# Nanobody design review: an archaeal VapC family toxin

The target was an archaeal VapC family toxin from a type II toxin-antitoxin system.

Target sequence: MRPRVFLDSNVFIYAFEDGDSNSRIIIDMLTAGEIEAVVSERVIREVMNYFRTVYGRDHSAFYRDYLLQSCAVVYSRDLRRTMASLRGAVKDKDLEQLAAARALSLRYLVSLDRHFEGFGEYITPRDFVGTLGLRPRQSDY

Starting nanobody (both chains numbered sequentially): QVQLQESGGGLVQAGGSLRLSCAVSGISIDNLLMYWYRQAPGKQRELVAIILSPFFGIYADSAKGRFTISRDNTKNTVYLQMDNLKPEDTAVYYCNAARRRKAYWGQGTQVTVSS

A model of the two together, with the target as the first chain:
């Protein structure tokens, strides 16, 4: 049974930019079909904005296509009730990601953002690679 | 210090194939975002393919199903296999590498597809 996990935007960005990262291991597994990834609309926007800003508009379209083809997308309209129940407990920018993990009962929300440390779903890329029985890279990323 | 050297271009008849290579020195290709662009006469340079893992890439619509990007980390080289070439694929093809807003370009290799 393939693990199904929420992947935050920073996982994709580090995976694409750093070949030695634990995030690269995770994205390679996603690409190979060894894990299933869930992302929110916010994750897609953040990845697109990063690559558009740093590399140009052509790049953002390519990475959007990758995310849409490789991941299950949870839309904000389907998370309204869950986000409302979490409001005040987390920063507004983190609501969508945590709500997606909660609404789908995902065990793991993989992120480098320490704002999630107070939630049981939170796991770093390094620790997540370990849960897969693989040898993590020394880097936390 | 980082250098990109393209090879493999040339003249080919429609329906033919070519394999372009981009040899990289001075840095590991694992630390770079690697791309193929092309520029046809009188047109703007366009992104053709992005390499995401050794055998996985994302392609422009005009290249899907015909082109394959790949890399060989032991040779520090990125490839573009181009099959079923069409005259509209005629262009100078450029290898491009980027890291943290710094970009490196090869010299380009001419691909000419005759009817």
């Amino acid at each position: 049974m393939r693990p199904r996990v929420f992947l935050d935007s920073n996982v994709f960005i580090y995976a694409f930019e750093d070949g030695d990262s634990n995030s690269r291991i995770i994205i390679d597994m996603l690409t190979a079909g060894e894990i299933e990834a869930v992302v929110s609309e916010r994750v897609i926007r953040e990845v697109m904005n990063y690559f558009r800003t740093v590399y140009g508009r052509d790049h953002s379209a390519f990475y959007r296509d990758y995310l849409l083809q490789s991941c299950a997308v949870v839309y904000s309209r389907d998370l309204r009730r869950t986000m409302a129940s979490l409001r005040g407990a987390v920063k507004d920018k983190d609501l969508e990601q945590l709500a997606a993990a909660r609404a789908l009962s995902l065990r793991y929300l993989v992120s480098l953002d320490r704002h999630f440390e107070g939630f049981g779903e939170y796991i770093t890329p390094r620790d997540f690679v370990g849960t897969l029985g693989l040898r993590p890279r020394q880097s936390d990323y | 210090q980082v250098q990109l050297q393209e090879s493999g271009g040339g003249l080919v008849q429609a329906g033919g194939s070519l394999r372009l290579s981009c040899a990289v020195s001075g840095i590991s290709i694992d630390n770079l975002l690697m791309y193929w662009y092309r520029q046809a006469p009188g047109k703007q340079r366009e992104l053709v393919a992005i390499i995401l893992s050794p055998f996985f890439g994302i392609y422009a619509d005009s290249a899907k199903g015909r082109f394959t990007i790949s890399r060989d980390n032991t040779k520090n080289t990125v490839y573009l296999q181009m099959d079923n070439l069409k005259p509209e694929d005629t262009a100078v093809y450029y290898c491009n590498a980027a890291r943290r807003r710094k970009a490196y370009w090869g010299q380009g290799t001419q691909v000419t597809v005759s009817s």

Binding was never measured, and every structure and outcome here is a computed prediction.

## Step 1: I58M+R101G+A103Q

The I58M+R101G+A103Q variant was predicted to bind better than the starting design and became the current lead. In CDR2, Met58 kept isoleucine's contacts with target Phe62 and Tyr66 and also reached Asp65. In CDR3, Arg101 had only grazed target Val54 and Ala103 had no stable partner, whereas Gly101 and Gln103 both hydrogen-bonded to target Tyr55. Either loop could have supplied the gain.

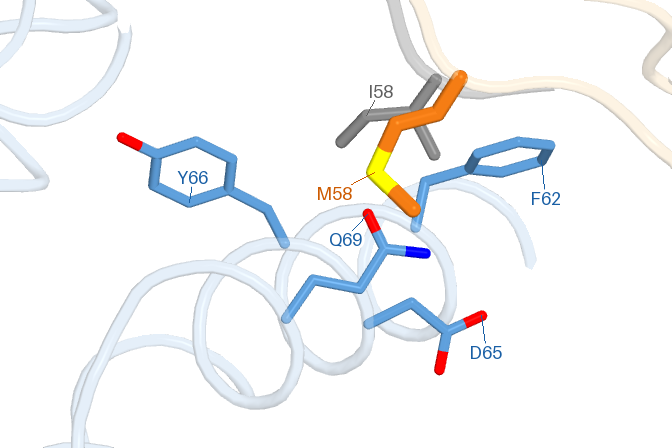
I58M beside target Phe62, Asp65 and Tyr66, with the old side chain gray, the new one orange and target residues blue. Here and below, any dashes link polar atoms that lie close in one sampled model; a bond that most other predictions lack is treated as absent in the text.

## Step 2: L52A+P54F+G101S

With L52A+P54F+G101S, predicted binding was poorer, and the current lead stood. Leu52 had nestled against target Phe16, Tyr63 and Tyr66, contacts that alanine lost. Phe54 met target Phe16, Arg24 and Ile27, where proline had only brushed Asp28, and Ser101 kept the backbone bond to target Tyr55. The new ring apparently could not make up for the missing leucine.

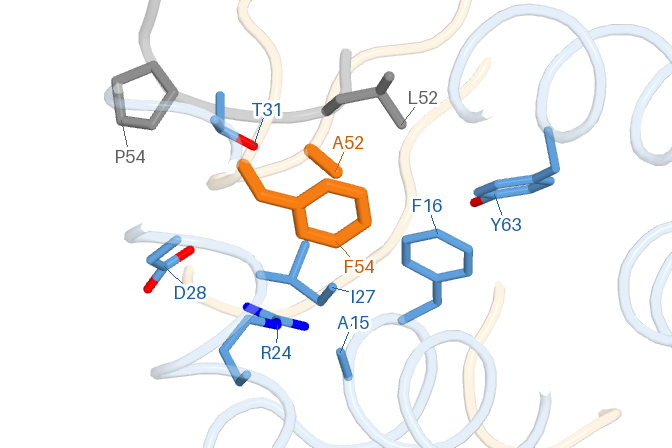
P54F and L52A near target Phe16, Arg24, Ile27 and Tyr63, with the old binder laid onto the new pose.

## Step 3: D30S+N31S+R100L

The D30S+N31S+R100L form gripped the target more tightly in the model and was carried forward. In CDR1, Ser30 gave up a backbone bond to target Arg24, but Ser31 hydrogen-bonded to target Gly19 and Asp20, which asparagine had scarcely reached. Leu100 traded a backbone bond to target Tyr55 for backbone pairing with Glu17, and binder Arg99 gained salt bridges to target Asp18 and Asp20. Closer engagement of this acidic stretch plausibly explained the gain.

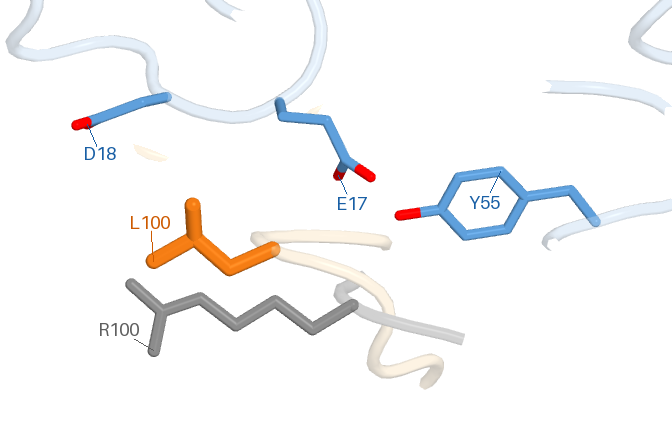
R100L with target Glu17, Asp18 and Tyr55.

## Step 4: F56V

F56V compromised predicted affinity and was dropped. Phe56 in CDR2 had touched target Thr31 and Tyr66, while the smaller valine kept only Thr31. Losing the tyrosine contact may have been the cost.

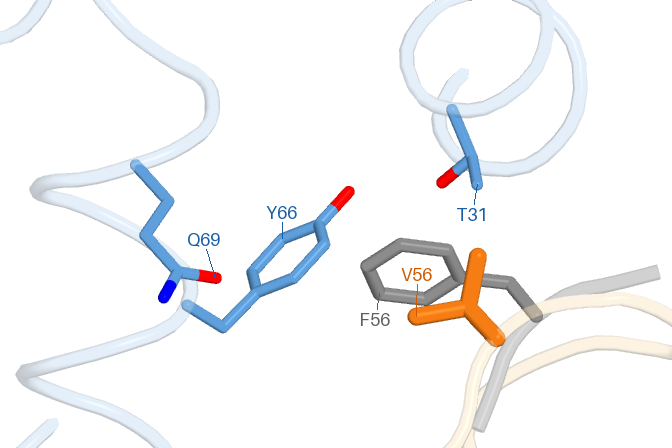
F56V with target Thr31, Tyr66 and Gln69.

## Step 5: G57K

Following G57K, the target was expected to be bound less well than by the current lead, which stayed. Neither glycine nor lysine held a target contact, and binder Phe55 actually gained contacts with target Thr31 and Ala32. The contacts did not explain the decline.

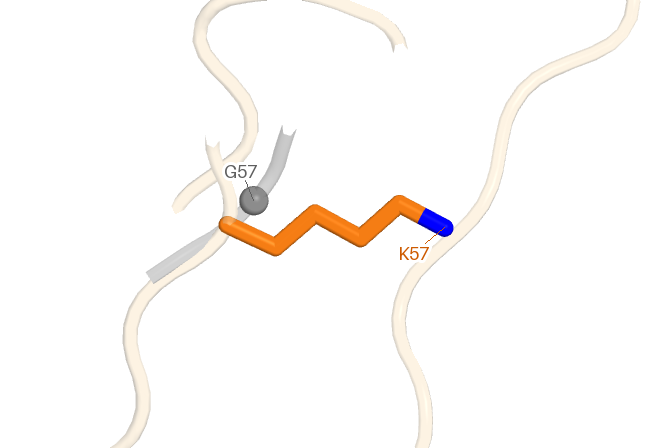
G57K, with no target residue close enough to be drawn.

## Step 6: L32H+F56V

The binder was altered by L32H+F56V, which tightened its modelled grip, and both were kept. His32 lost leucine's faint contact with target Arg24, but this time Val56 retained both target Thr31 and Tyr66. Binder Leu100 also reached target Tyr14, although Arg99 lost its bridge to target Asp20. Since F56V alone had fared worse, His32 seemingly helped indirectly, perhaps by changing how the loops sat.

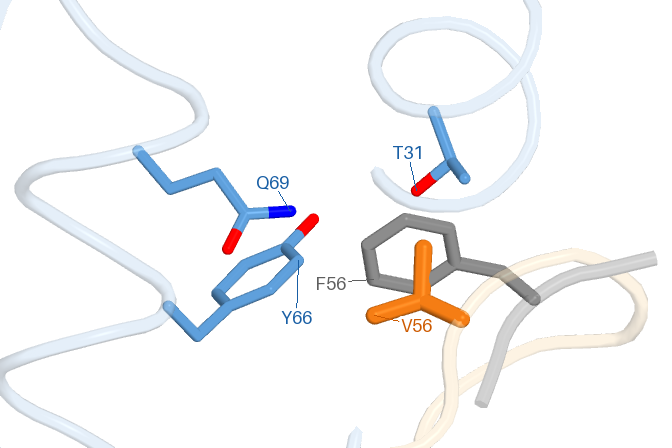
F56V with target Thr31, Tyr66 and Gln69.

## Step 7: S30T+S31K+L52Q

The S30T+S31K+L52Q variant was predicted to bind far worse and was set aside. Thr30 remained peripheral, while Lys31 formed a salt bridge with target Asp20 but lost the backbone bond to Gly19. Gln52 kept target Phe16 and lost Tyr63 and Tyr66, and binder Leu100 lost its backbone pairing with target Glu17. A polar amide probably suited the aromatic patch poorly.

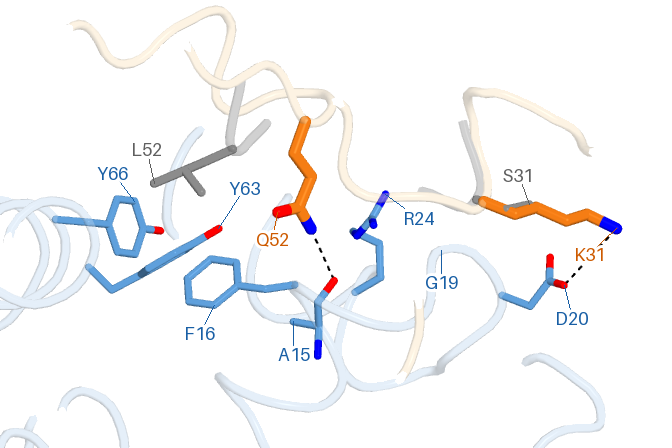
L52Q and S31K near target Phe16, Gly19, Asp20, Tyr63 and Tyr66.

## Step 8: S31G+I50D+F55W

With S31G+I50D+F55W, computed binding was poorer, so the current lead remained. Gly31 kept the backbone bond to target Gly19 but had no hydroxyl to offer Asp20. Asp50 still touched target Phe62 and replaced nonpolar contact with Tyr63 by a hydrogen bond, which may not have repaid the cost of burying a charge. Trp55, like phenylalanine, rested on target Thr31.

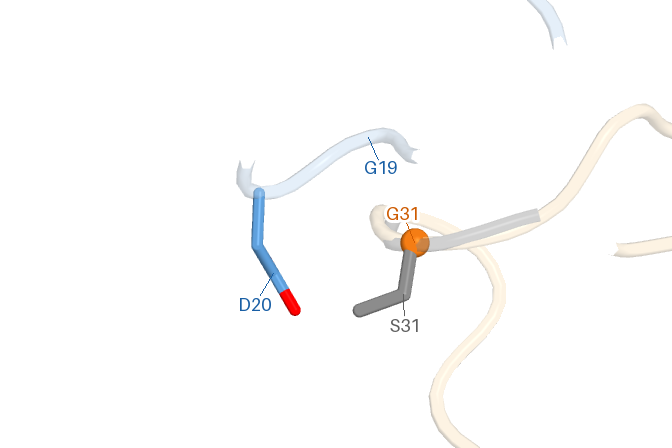
S31G with target Gly19 and Asp20.

## Step 9: S28T+F55V+G57K

The S28T+F55V+G57K form held the target more tightly in the prediction and became the current lead. Binder positions 28 and 57 still had no stable partner, and Val55 kept the contact with target Thr31. Binder Leu52 left target Tyr63 and Tyr66 for Arg24, gaining a backbone hydrogen bond there. CDR2 appeared to have resettled, and G57K, unfavorable alone, was acceptable in this setting.

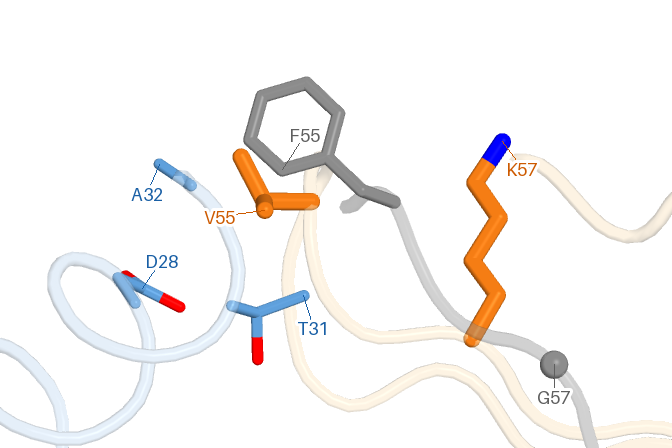
F55V and G57K, with target Asp28, Thr31 and Ala32.

## Step 10: S31K+L33I

S31K+L33I left predicted affinity about the same and was not adopted. Lys31 swapped serine's hydrogen bond to target Asp20 for a salt bridge, this time preserving the Gly19 bond. Ile33 kept target Phe16 and added Glu17. Lysine was thus tolerable here, suggesting that it had not caused the large loss in step 7 by itself.

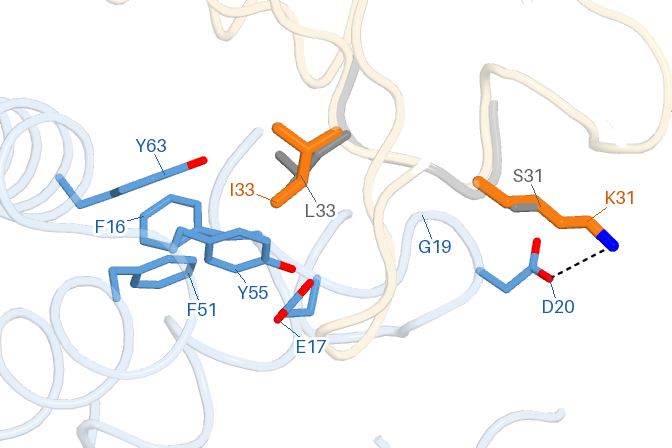
S31K and L33I near target Phe16, Glu17, Gly19 and Asp20.

## Step 11: S30D+V56A+G101M

Following S30D+V56A+G101M, binding was expected to be far weaker than that of the current lead, which was retained. Serine had skimmed target Gly19 and Arg24, whereas Asp30 sat near the like charge of target Asp20. Ala56 kept target Thr31 but lost Ile27. Met101 preserved the backbone bonds to target Glu17 and Tyr55 and added Val54. Repulsion and reduced nonpolar contact were both plausible causes.

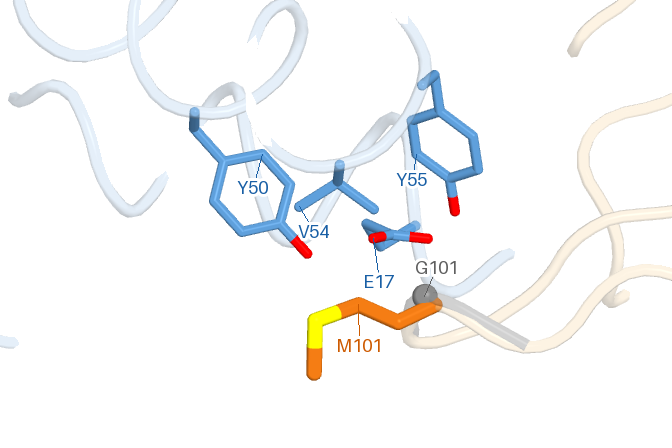
G101M with target Glu17, Tyr50, Val54 and Tyr55.

## Step 12: L33I+Y35R+I50F

The binder was altered by L33I+Y35R+I50F, leaving its modelled grip much as it was, and the current lead stood. Ile33 still met target Phe16, Arg35 kept target His59 and added Tyr55, and Phe50 covered target Phe62 and Tyr63 as isoleucine had. The largely conserved contacts fitted the unchanged outcome.

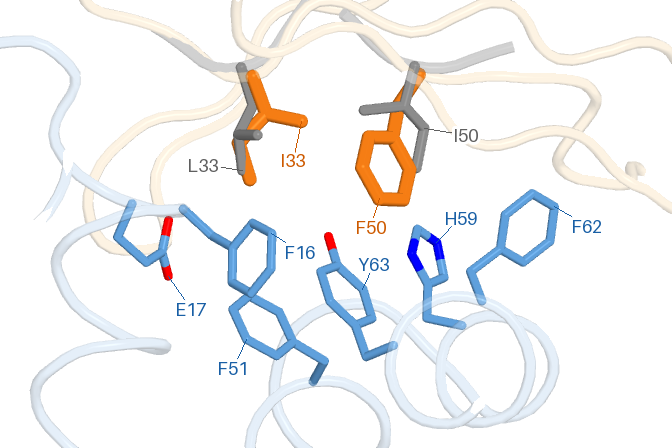
L33I and I50F near target Phe16, Phe62 and Tyr63.

## Step 13: P54E

The P54E variant was predicted to bind about equally and was not kept. Neither proline nor glutamate engaged the target steadily. Binder Leu33 lost its contact with target Phe16 at no evident cost.

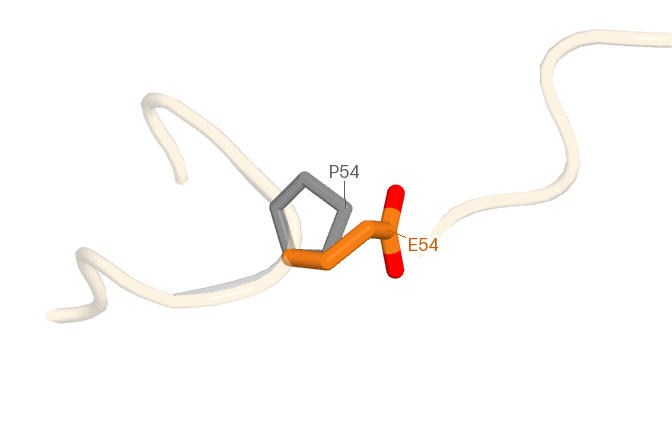
P54E, with no target residue near enough to be drawn.

## Step 14: G101R

With G101R, computed binding was comparable, and glycine stayed. Arginine kept the backbone bonds to target Glu17 and Tyr55, hydrogen-bonded to Tyr50 and lay along Tyr50 and Val54. These additions brought no clear benefit, suggesting that this position worked mainly through its backbone.

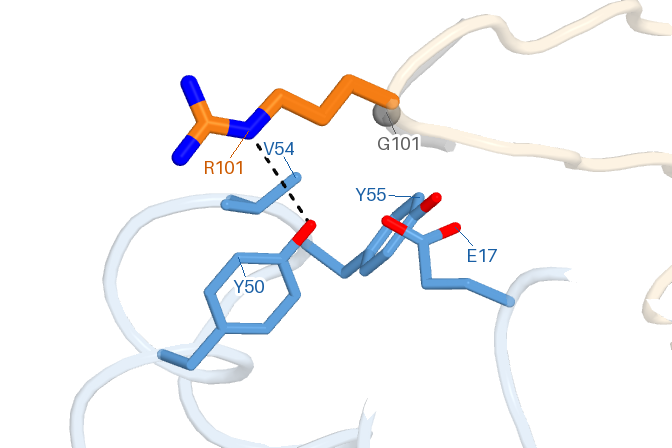
G101R with target Glu17, Tyr50, Val54 and Tyr55.

## Step 15: L33G

The L33G form gripped the target more tightly in the model and became the current lead. Glycine gave up leucine's contact with target Phe16 and only brushed Arg24. Elsewhere, binder Leu47 gained a backbone bond to target Asp58, and Leu100 reached target Asp18. Removing the side chain may have let neighboring parts of the binder settle closer.

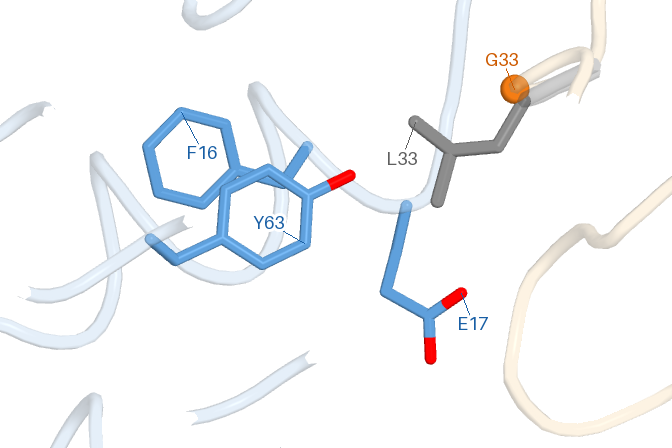
L33G with target Phe16, Glu17 and Tyr63.

## Step 16: I50V+L52R+G101A

I50V+L52R+G101A lowered predicted affinity and was discarded. The shorter Val50 kept target Phe62 but lost Tyr63. Arg52 still touched target Phe16 and hydrogen-bonded to the backbone of Ala15 and Phe16, but lost Arg24. Ala101 retained glycine's backbone bonds, so the CDR2 substitutions were the likelier cause.

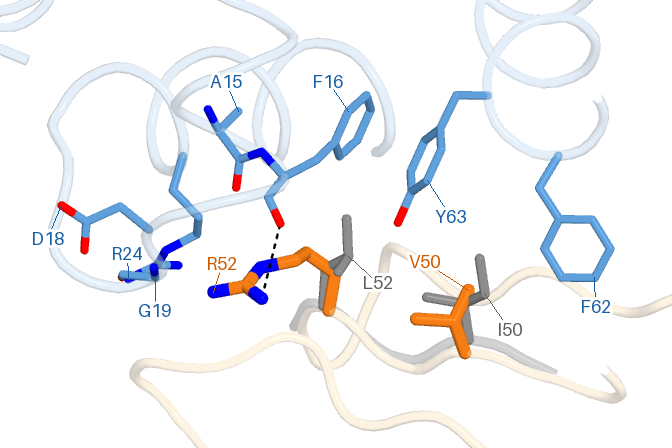
L52R and I50V near target Ala15, Phe16, Arg24, Phe62 and Tyr63.

## Step 17: G33Y+I50L+G101Y

Following G33Y+I50L+G101Y, binding was expected to be far worse than with the current lead, which was unchanged. The variant could not be placed reliably on the target, so the fate of the earlier contacts, including those of Ile50 with target Phe62 and Tyr63, was unknown. Replacing both glycines with tyrosines may have crowded the interface.

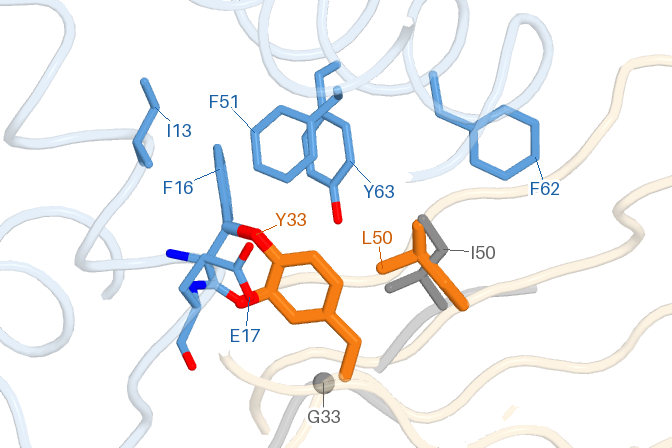
G33Y and I50L near target Phe16, Glu17, Phe62 and Tyr63.

## Step 18: S30D+L100V+K102R

The binder was altered by S30D+L100V+K102R with little change in its modelled grip, and none was adopted. Val100 kept the backbone bonds to target Glu17 but lost Tyr14 and Asp18, while binder Arg99 regained its bridge to target Asp20. Arg102, like lysine, only grazed target Tyr55. Asp30 merely skimmed target Gly19 and Arg24, so the repulsion seen in step 11 apparently depended on context.

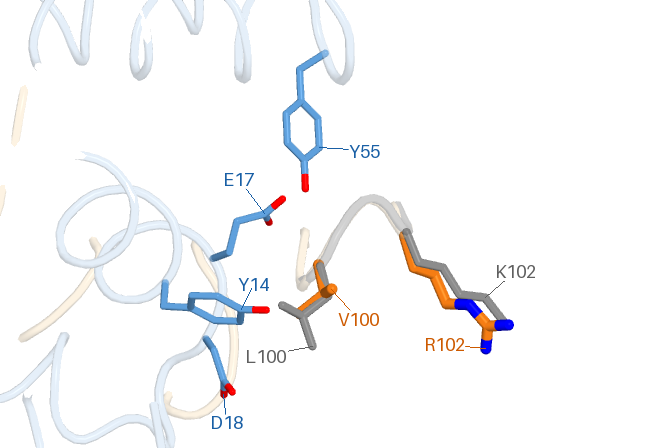
L100V and K102R near target Tyr14, Glu17, Asp18 and Tyr55.

## The final design and what the target favors

The best design came from step 15 and carried the substitutions of steps 1, 3, 6, 9 and 15. It was predicted to bind far better than the starting nanobody, with a confidently modelled interface.

Final sequence: QVQLQESGGGLVQAGGSLRLSCAVSGITISSHGMYWYRQAPGKQRELVAIILSPVVKMYADSAKGRFTISRDNTKNTVYLQMDNLKPEDTAVYYCNAARLGKQYWGQGTQVTVSS

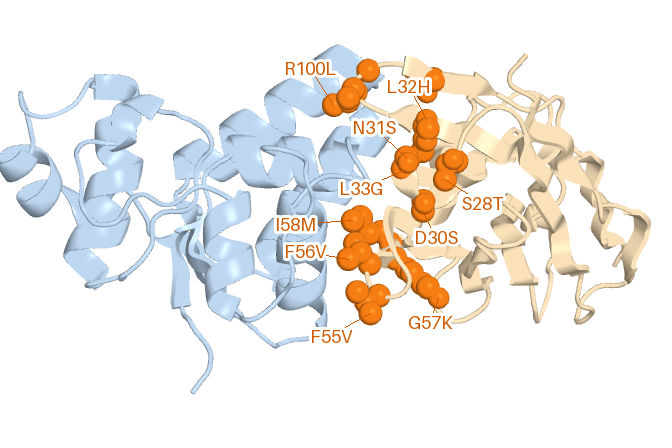
The final complex, with the target pale blue, the binder pale orange and side chains that differ from the start as orange spheres.

The predictions favored hydrogen bonds and positive charge along the target's acidic stretch from Glu17 to Asp20. Binder Ser31 bonded to Gly19 and Asp20, Arg99 formed a salt bridge with Asp18, and the backbone of Leu100 and Gly101 held Glu17. Binder Gly101 and Gln103 also engaged target Tyr55.

On the target's helices, they favored mainly nonpolar side chains: binder Leu47, Ile50 and Met58 around Phe62, Leu52 against Phe16 and Arg24, and valines at 55 and 56 beside Thr31. Binder Tyr35 and Tyr37 added hydrogen bonds to target Tyr63 and His59, respectively. Glycine was preferred over leucine at binder position 33.

The substitutions to treat warily were replacements of Leu52, aspartate or valine at 50, alanine at 56, and tyrosines at 33 and 101. Each appeared only in combinations predicted to bind worse, so none was individually shown to be responsible. Extra contacts alone, as with Arg101, did not ensure better predicted binding.